Mutating a minibinder against dihydroorotate dehydrogenase

The target is dihydroorotate dehydrogenase from Rhodobacterales.

Target sequence: MIIYKILRADEWAYLRDNGKSKGAPIDIEDGYIHFSTAETIVETANKYFKNEDDLMLLAFNDADFGKNLIYEKSRGNQLFPHLYEELNLDDALWIKPLPSKGNSHVFPKDLQ

Starting binder: MSMEEKIRKKRKNPERALKLIILYRLAKKKIDSELAKRMEEMLAQGGFLTPKMILYQLYQEFPEKAEEIEKLKEAYKEEAKKAFQ

Predicted structure:
Amino acid sequence: MIIYKILRADEWAYLRDNGKSKGAPIDIEDGYIHFSTAETIVETANKYFKNEDDLMLLAFNDADFGKNLIYEKSRGNQLFPHLYEELNLDDALWIKPLPSKGNSHVFPKDLQ
Amino acid sequence: MSMEEKIRKKRKNPERALKLIILYRLAKKKIDSELAKRMEEMLAQGGFLTPKMILYQLYQEFPEKAEEIEKLKEAYKEEAKKAFQ
Repeated sequence: MIIYKILRADEWAYLRDNGKSKGAPIDIEDGYIHFSTAETIVETANKYFKNEDDLMLLAFNDADFGKNLIYEKSRGNQLFPHLYEELNLDDALWIKPLPSKGNSHVFPKDLQ
Repeated sequence: MSMEEKIRKKRKNPERALKLIILYRLAKKKIDSELAKRMEEMLAQGGFLTPKMILYQLYQEFPEKAEEIEKLKEAYKEEAKKAFQ
């Protein structure tokens, strides 16, 4: 299954420059990388990234992480992918800008 | 300018450039000319690019060639392991 990460400009710059990252500040605080699915990514963007520009959307395959990726209940009793290792840029399937539009963001049309 | 020179010129990180060069060399030896041509198009474009992103895009555009792409992926992993051990 494809899973997604939204990064702010400085978070993307760090990952791009270093190849690896412990994630966004919330990921570091919680001790794991937060991901979204195609079903949850729009709500995540609307709830936590509202009116933010210069976002990047990264796609990953959950199968590439093995045991370190665990689906756990989070907001709304929904299962969210949590990665218990550093985010490695070499694992990304693609990287695309996530521009804002009105009260939301413009997502790629073929999210899986 | 050769494709390898183009790859090095467009990528600031030498390790990242070498990974792309390894993939490209294997592709030129091992795969269908249509896949190789598409890879050259991606390598010629600006922006951030990795071997995994190339392989994923090829798989998306050419699902009927999946076995050939998987063989390239396996060969790349082996060669990259030797280069960066």

All structures here are computed, not measured, as is every verdict on whether a mutation strengthens binding, weakens it or leaves it alone.

1. The starting binder is our baseline, and the first design is Lys19→Glu/Tyr56→Leu. Lys19, on binder helix 2, forms a salt bridge with target Asp90, while Tyr56, on helix 4, lies against target Leu93 and Trp94. Predicted binding is far weaker, and the binder cannot be placed reliably. Glutamate probably repels Asp90, and leucine may cover the target strand less well than an aromatic ring.

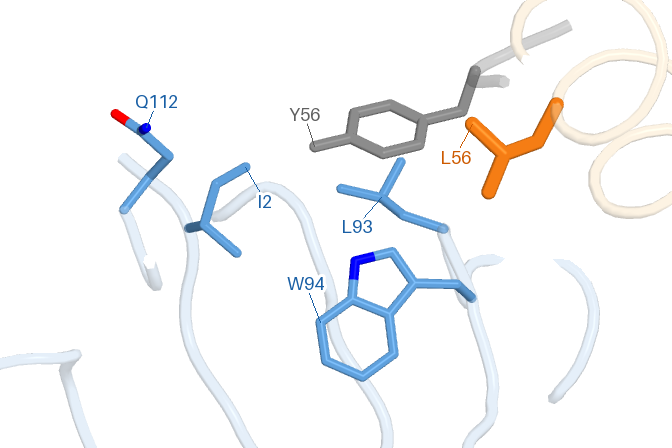
Tyr56→Leu, with the old side chain gray, the new one orange and target residues, including Leu93 and Trp94, blue. Dashes in these pictures mark polar contacts in a single prediction; some don't hold up in repeat predictions, and the text doesn't count them.

2. Lys19→Tyr/Met53→Asp changes the same lysine along with a helix 4 methionine that rests on target Trp94. The pair is predicted to impair binding severely, leaving no trustworthy complex. Tyrosine cannot supply the charge for a salt bridge, and burying aspartate against a tryptophan is likely to be costly.

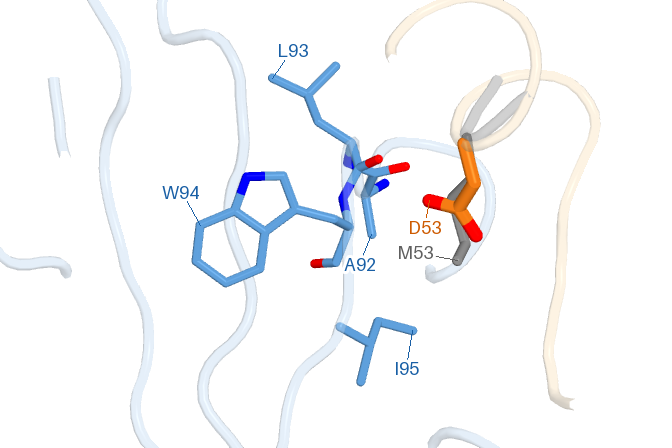
Met53→Asp, laid onto the baseline pose, beside target Ala92 through Ile95.

3. In Arg16→Met/Phe48→Leu, the arginine on binder helix 2 only grazes the target's own Arg16, whereas the loop residue Phe48 sits against target Trp12, Arg16, Leu89 and Ile95. Predicted binding is weaker. Leu48 keeps only Trp12 and Leu89, Met16 brushes target Asp90, and Met53 shifts from target Trp94 to Ala92. Leucine may be too small for this largely hydrophobic patch.

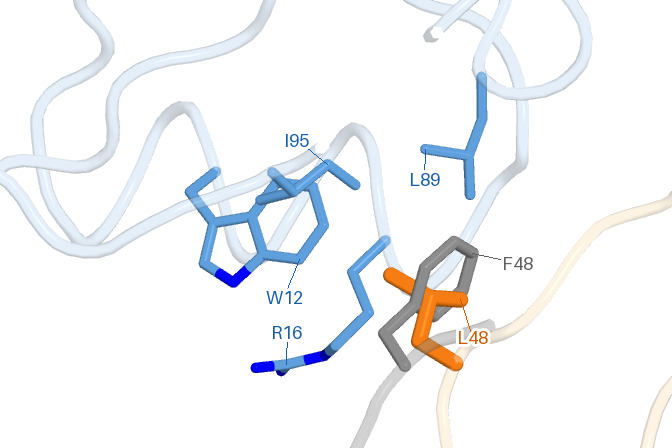
Phe48→Leu among target Trp12, Arg16, Leu89 and Ile95.

4. Arg16→Lys/Phe48→Tyr alters the same positions, retaining a positive charge near target Arg16 and a ring at the hydrophobic patch. Predicted binding is about the same, and the baseline stays. Lys16 still grazes target Arg16, and Tyr48 rests on target Leu89 and Ile95, suggesting that a ring serves better than leucine. Met53 again trades Trp94 for Ala92, so that shift need not be harmful.

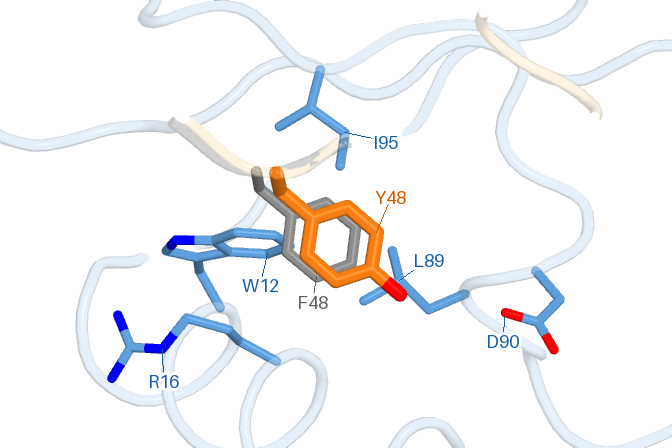
Phe48→Tyr with target Trp12, Arg16, Leu89, Asp90 and Ile95.

5. Phe48→Leu/Met53→Val/Tyr56→Arg replaces the binder residues covering the target's Trp12 patch and its strand from Leu93 to Ile95. Predicted binding falls sharply, with no dependable docking. The likely trouble is lost hydrophobic contact, since two side chains shrink and the third becomes charged.

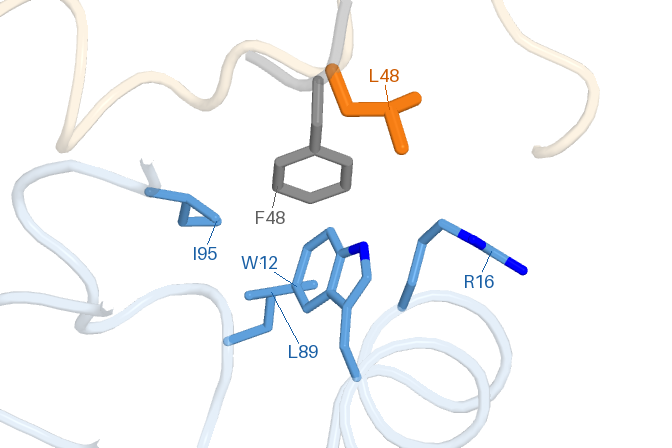
Phe48→Leu, superimposed on the baseline pose, with target Trp12, Arg16, Leu89 and Ile95.

6. Lys52→His/Tyr56→Phe/Gln60→Met runs along helix 4. Lys52 forms salt bridges with target Asp64 and Asp91 and leans on Leu93, Tyr56 covers target Leu93 and Trp94, and Gln60 just reaches target Gln112. This design is predicted to bind much more weakly, and its position on the target is uncertain. Histidine, shorter and mostly neutral, probably cannot satisfy the aspartates, although the other mutations may contribute.

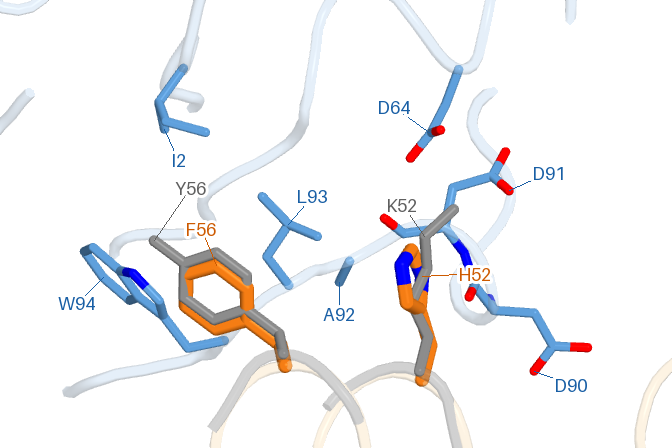
Lys52→His/Tyr56→Phe near target Asp64, Asp91, Leu93 and Trp94.

7. Lys52→Arg/Met53→Trp enlarges both the lysine that pairs with those aspartates and the methionine on target Trp94. Predicted binding is far weaker, and no convincing complex emerges. Charge and hydrophobic character survive, so I suspect the extra bulk keeps helix 4 from seating against the strand.

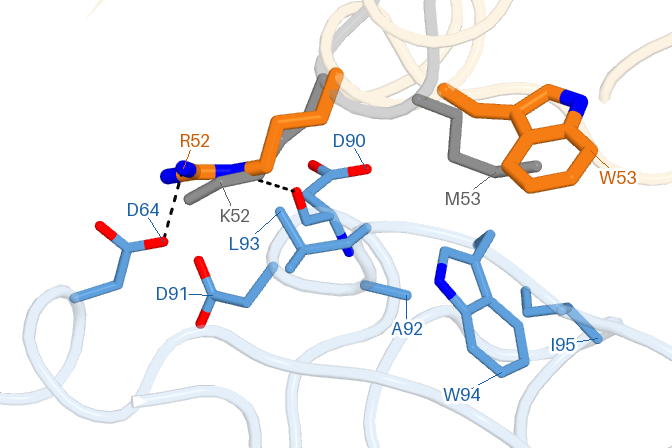
Lys52→Arg/Met53→Trp with target Asp64 and Asp90 through Ile95.

8. Met53→Phe/Tyr56→Phe puts phenylalanine at both binder positions touching target Trp94. The combination is predicted to impair binding greatly, and there is no reliable pose to inspect. A rigid ring may not fit where flexible methionine does, or the tyrosine hydroxyl may matter.

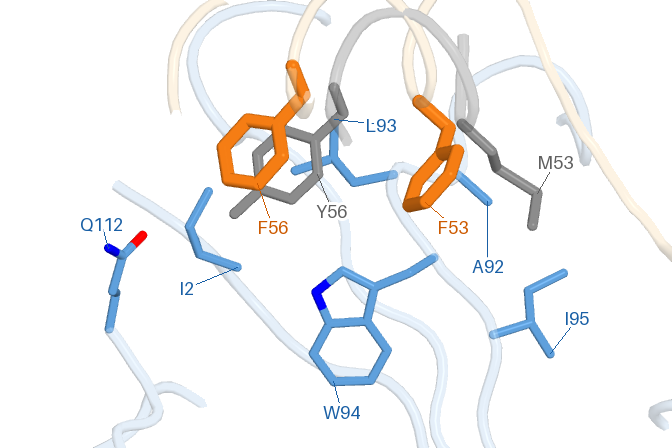
Met53→Phe/Tyr56→Phe beside target Ala92, Leu93, Trp94 and Ile95.

9. Met53→Phe/Tyr56→Ile combines that ring at 53 with a branched aliphatic residue where tyrosine meets target Leu93 and Trp94. Predicted binding is again much weaker, with the placement unresolved. Both replacements are hydrophobic, which suggests that this strand also demands a particular shape.

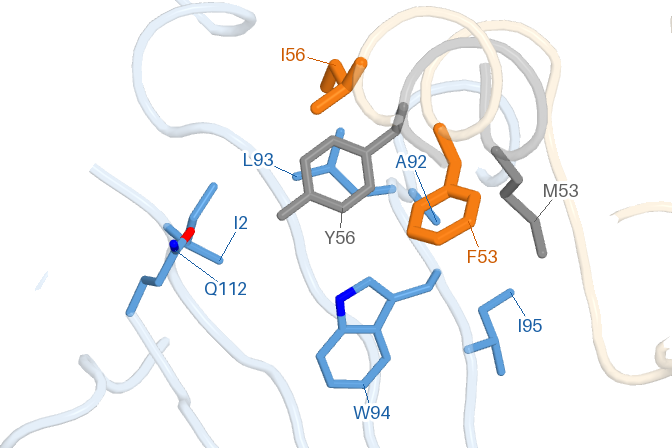
Met53→Phe/Tyr56→Ile near target Leu93, Trp94 and Ile95.

10. Arg11→Ala/Leu49→Tyr changes a helix 1 residue and the loop neighbor of Phe48, neither in steady contact with the target. Predicted binding is stronger, and this design becomes the baseline. The new side chains make no steady contact either, but Met53 adds target Ala92 and Lys52 loses its salt bridge to target Asp91. The contacts do not clearly explain the gain, which may be indirect.

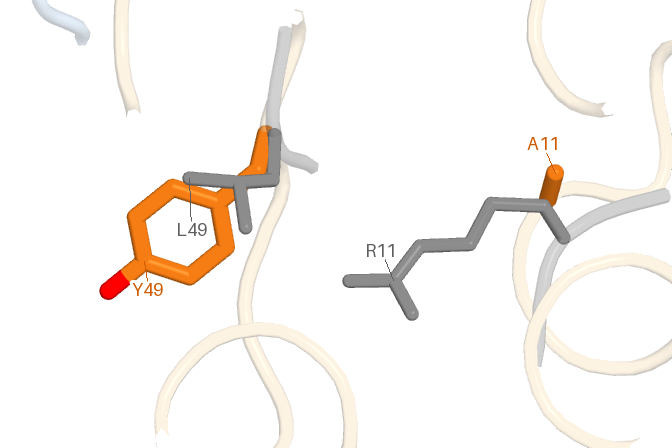
Arg11→Ala/Leu49→Tyr, with no target residue close enough to draw.

11. On this baseline, Lys19→Glu/Phe48→Ile reverses the charge facing target Asp90 and replaces the ring on the Trp12 patch. It is predicted to impair binding. Glu19 now sits near the like-charged Asp90, which pairs with binder Arg16 instead. Ile48 holds target Trp12 and Arg16 but loses Leu89 and Ile95, and Met53 leaves target Trp94. Repulsion and thinner packing plausibly outweigh the substitute salt bridge.

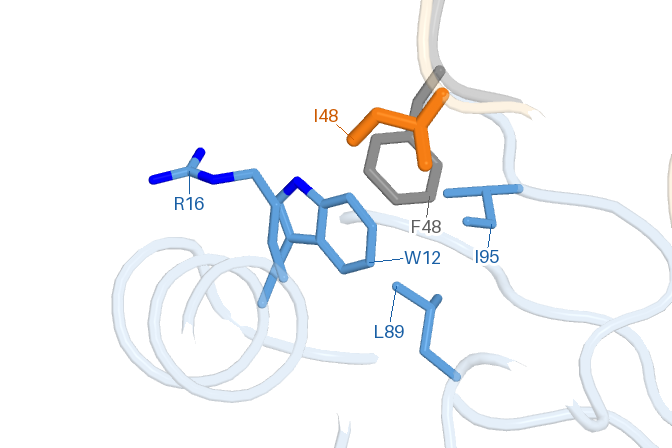
Phe48→Ile among target Trp12, Arg16, Leu89 and Ile95.

12. Phe48→Val/Lys52→Arg changes that same ring and the lysine that pairs with target Asp64 and lies along Asp91 and Leu93. Predicted binding weakens. Val48 reaches only target Trp12 and Arg16, while Arg52 keeps Asp64 and Leu93 but loses Asp91. Binder Thr50 and Met53 pick up target Leu89, and Met53 gives up Trp94. Once more, a smaller aliphatic residue at 48 seems unable to span the patch.

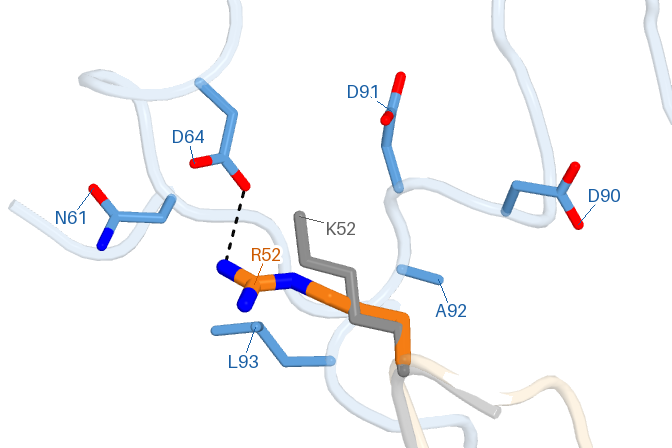
Lys52→Arg near target Asp64, Asp91 and Leu93.

13. Leu18→Arg/Tyr59→Asn/Glu78→Arg alters binder helices 2, 4 and 5 at positions without steady target contact. Together the mutations are predicted to improve binding, and all three join the baseline. None engages the target, though binder Arg16 gains a hydrogen bond to the backbone of target Arg16. Added positive charge might suit the aspartate-rich site, but that is conjecture.

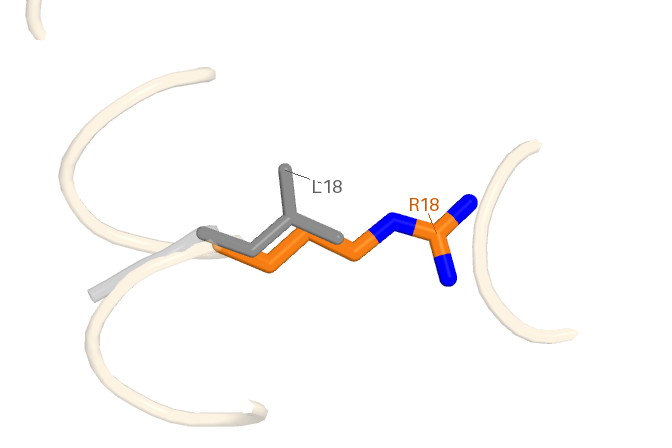
Leu18→Arg, with no target residue near enough to show.

14. In Asn13→Ser/Lys52→Arg, the loop asparagine hydrogen-bonds to the backbone of target Asp17, and the lysine pairs with target Asp64 while lying along Asp91, Ala92 and Leu93. Predicted binding is weaker. Ser13 makes no steady contact, probably because it is too short. Arg52 retains Asp64 and Leu93 but loses Asp91 and Ala92, hinting that lysine's shape matters as well as its charge.

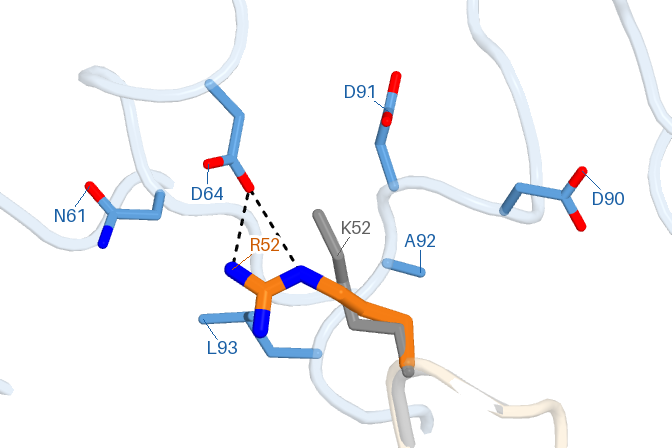
Lys52→Arg with target Asp64, Asp91, Ala92 and Leu93.

15. Gly46→Pro/Gly47→Glu replaces the loop glycines just before Phe48, neither of which holds a target contact. The pair is predicted to improve binding and is carried into the baseline. Pro46 has no steady contact, and Glu47 only skims target Trp12 and Arg16. Elsewhere, Lys12 settles against target Arg16, Met53 gains target Leu89, and Lys52 exchanges its contact with target Leu93 for a hydrogen bond to the Asp91 backbone. Phe48 releases target Arg16 and Leu89. Replacing flexible glycines may stiffen the loop in a useful conformation.

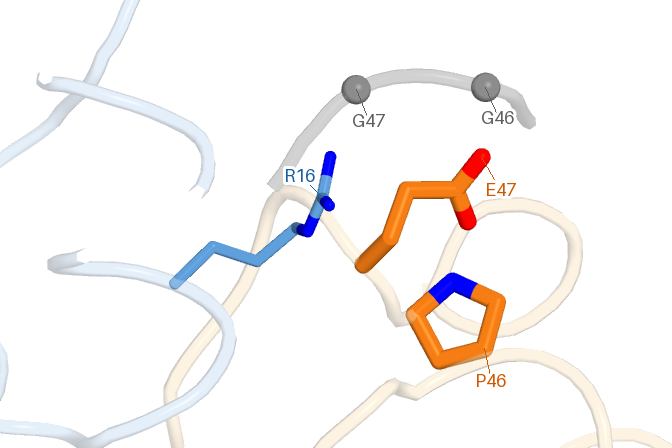
Gly46→Pro/Gly47→Glu near target Arg16, with the old binder laid onto the new pose.

16. Lys19→Arg/Glu47→Trp/Tyr56→Phe changes the partner of target Asp90, the glutamate skimming target Trp12 and Arg16, and the ring on target Leu93 and Trp94. Predicted binding is far weaker. Arg19 and Phe56 preserve their predecessors' contacts, while Trp47 has no steady partner. Lys52 regains Leu93 and its Asp91 salt bridge, but binder Asn13, Arg16 and Lys52 all lose their hydrogen bonds to the target backbone. Binder Lys12 also has its charge close to target Arg16, a repulsion that Glu47 may have softened.

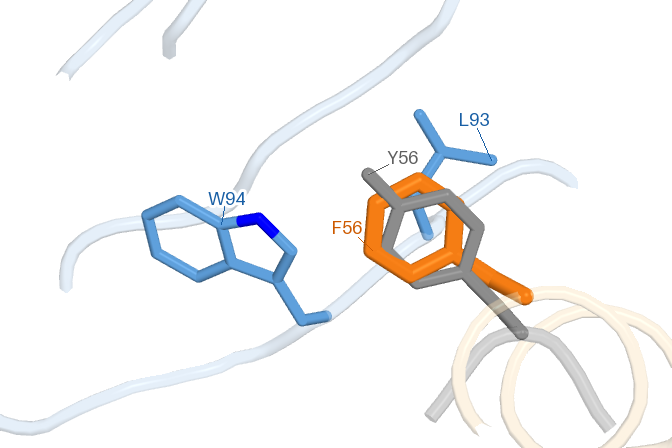
Tyr56→Phe against target Leu93 and Trp94.

17. Lys12→His/Asn13→Phe changes the loop residues that rest on target Arg16 and hydrogen-bond to the Asp17 backbone, respectively. It is predicted to impair binding severely. His12 keeps the Arg16 contact and adds a hydrogen bond to Asp17, while Phe13 lies against target Asn18. A phenyl ring cannot replace asparagine's hydrogen bond and probably suits this polar surface poorly.

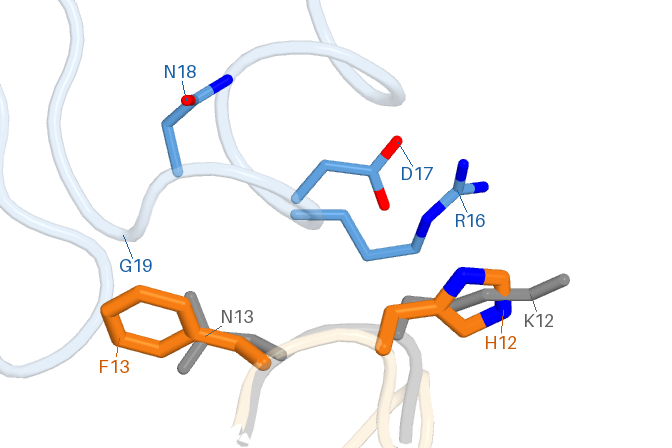
Lys12→His/Asn13→Phe beside target Arg16, Asp17, Asn18 and Gly19.

The best overall is design 15, which carries Arg11→Ala/Leu18→Arg/Gly46→Pro/Gly47→Glu/Leu49→Tyr/Tyr59→Asn/Glu78→Arg. Its predicted binding is far stronger than the starting binder's, and its interface is modelled with confidence.

Final binder: MSMEEKIRKKAKNPERARKLIILYRLAKKKIDSELAKRMEEMLAQPEFYTPKMILYQLNQEFPEKAEEIEKLKEAYKREAKKAFQ

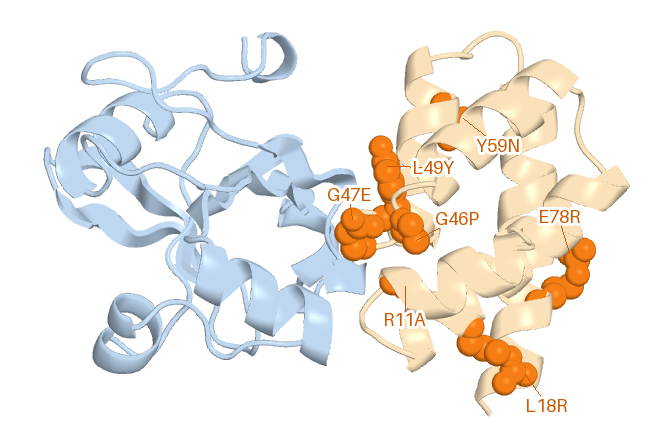
The final complex, with the target pale blue, the binder pale orange and side chains that differ from the start as orange spheres.

The predictions favor a closely fitted hydrophobic center. Binder position 48 prefers an aromatic ring, with phenylalanine on target Trp12, Met56 and Ile95 and tyrosine apparently tolerated. Thr50 touches target Leu89, flexible Met53 spans Leu89 and Ala92 through Ile95, and Tyr56 covers Leu93 and Trp94. Around this center, the models favor Lys19 facing target Asp90, Lys52 engaging target Asp64 and Asp91, Lys12 resting on target Arg16, and hydrogen bonds from binder Asn13 and Arg16 to the target backbone.

They argue against smaller aliphatic residues at 48, an acid at 19, losing the amide at 13, and even conservative replacements at 52, 53 or 56, although no mutation is tested alone. Every predicted gain comes from positions that had no steady target contact, so the approach they favor is to keep the contacting side chains and vary their surroundings, including the loop that presents Phe48.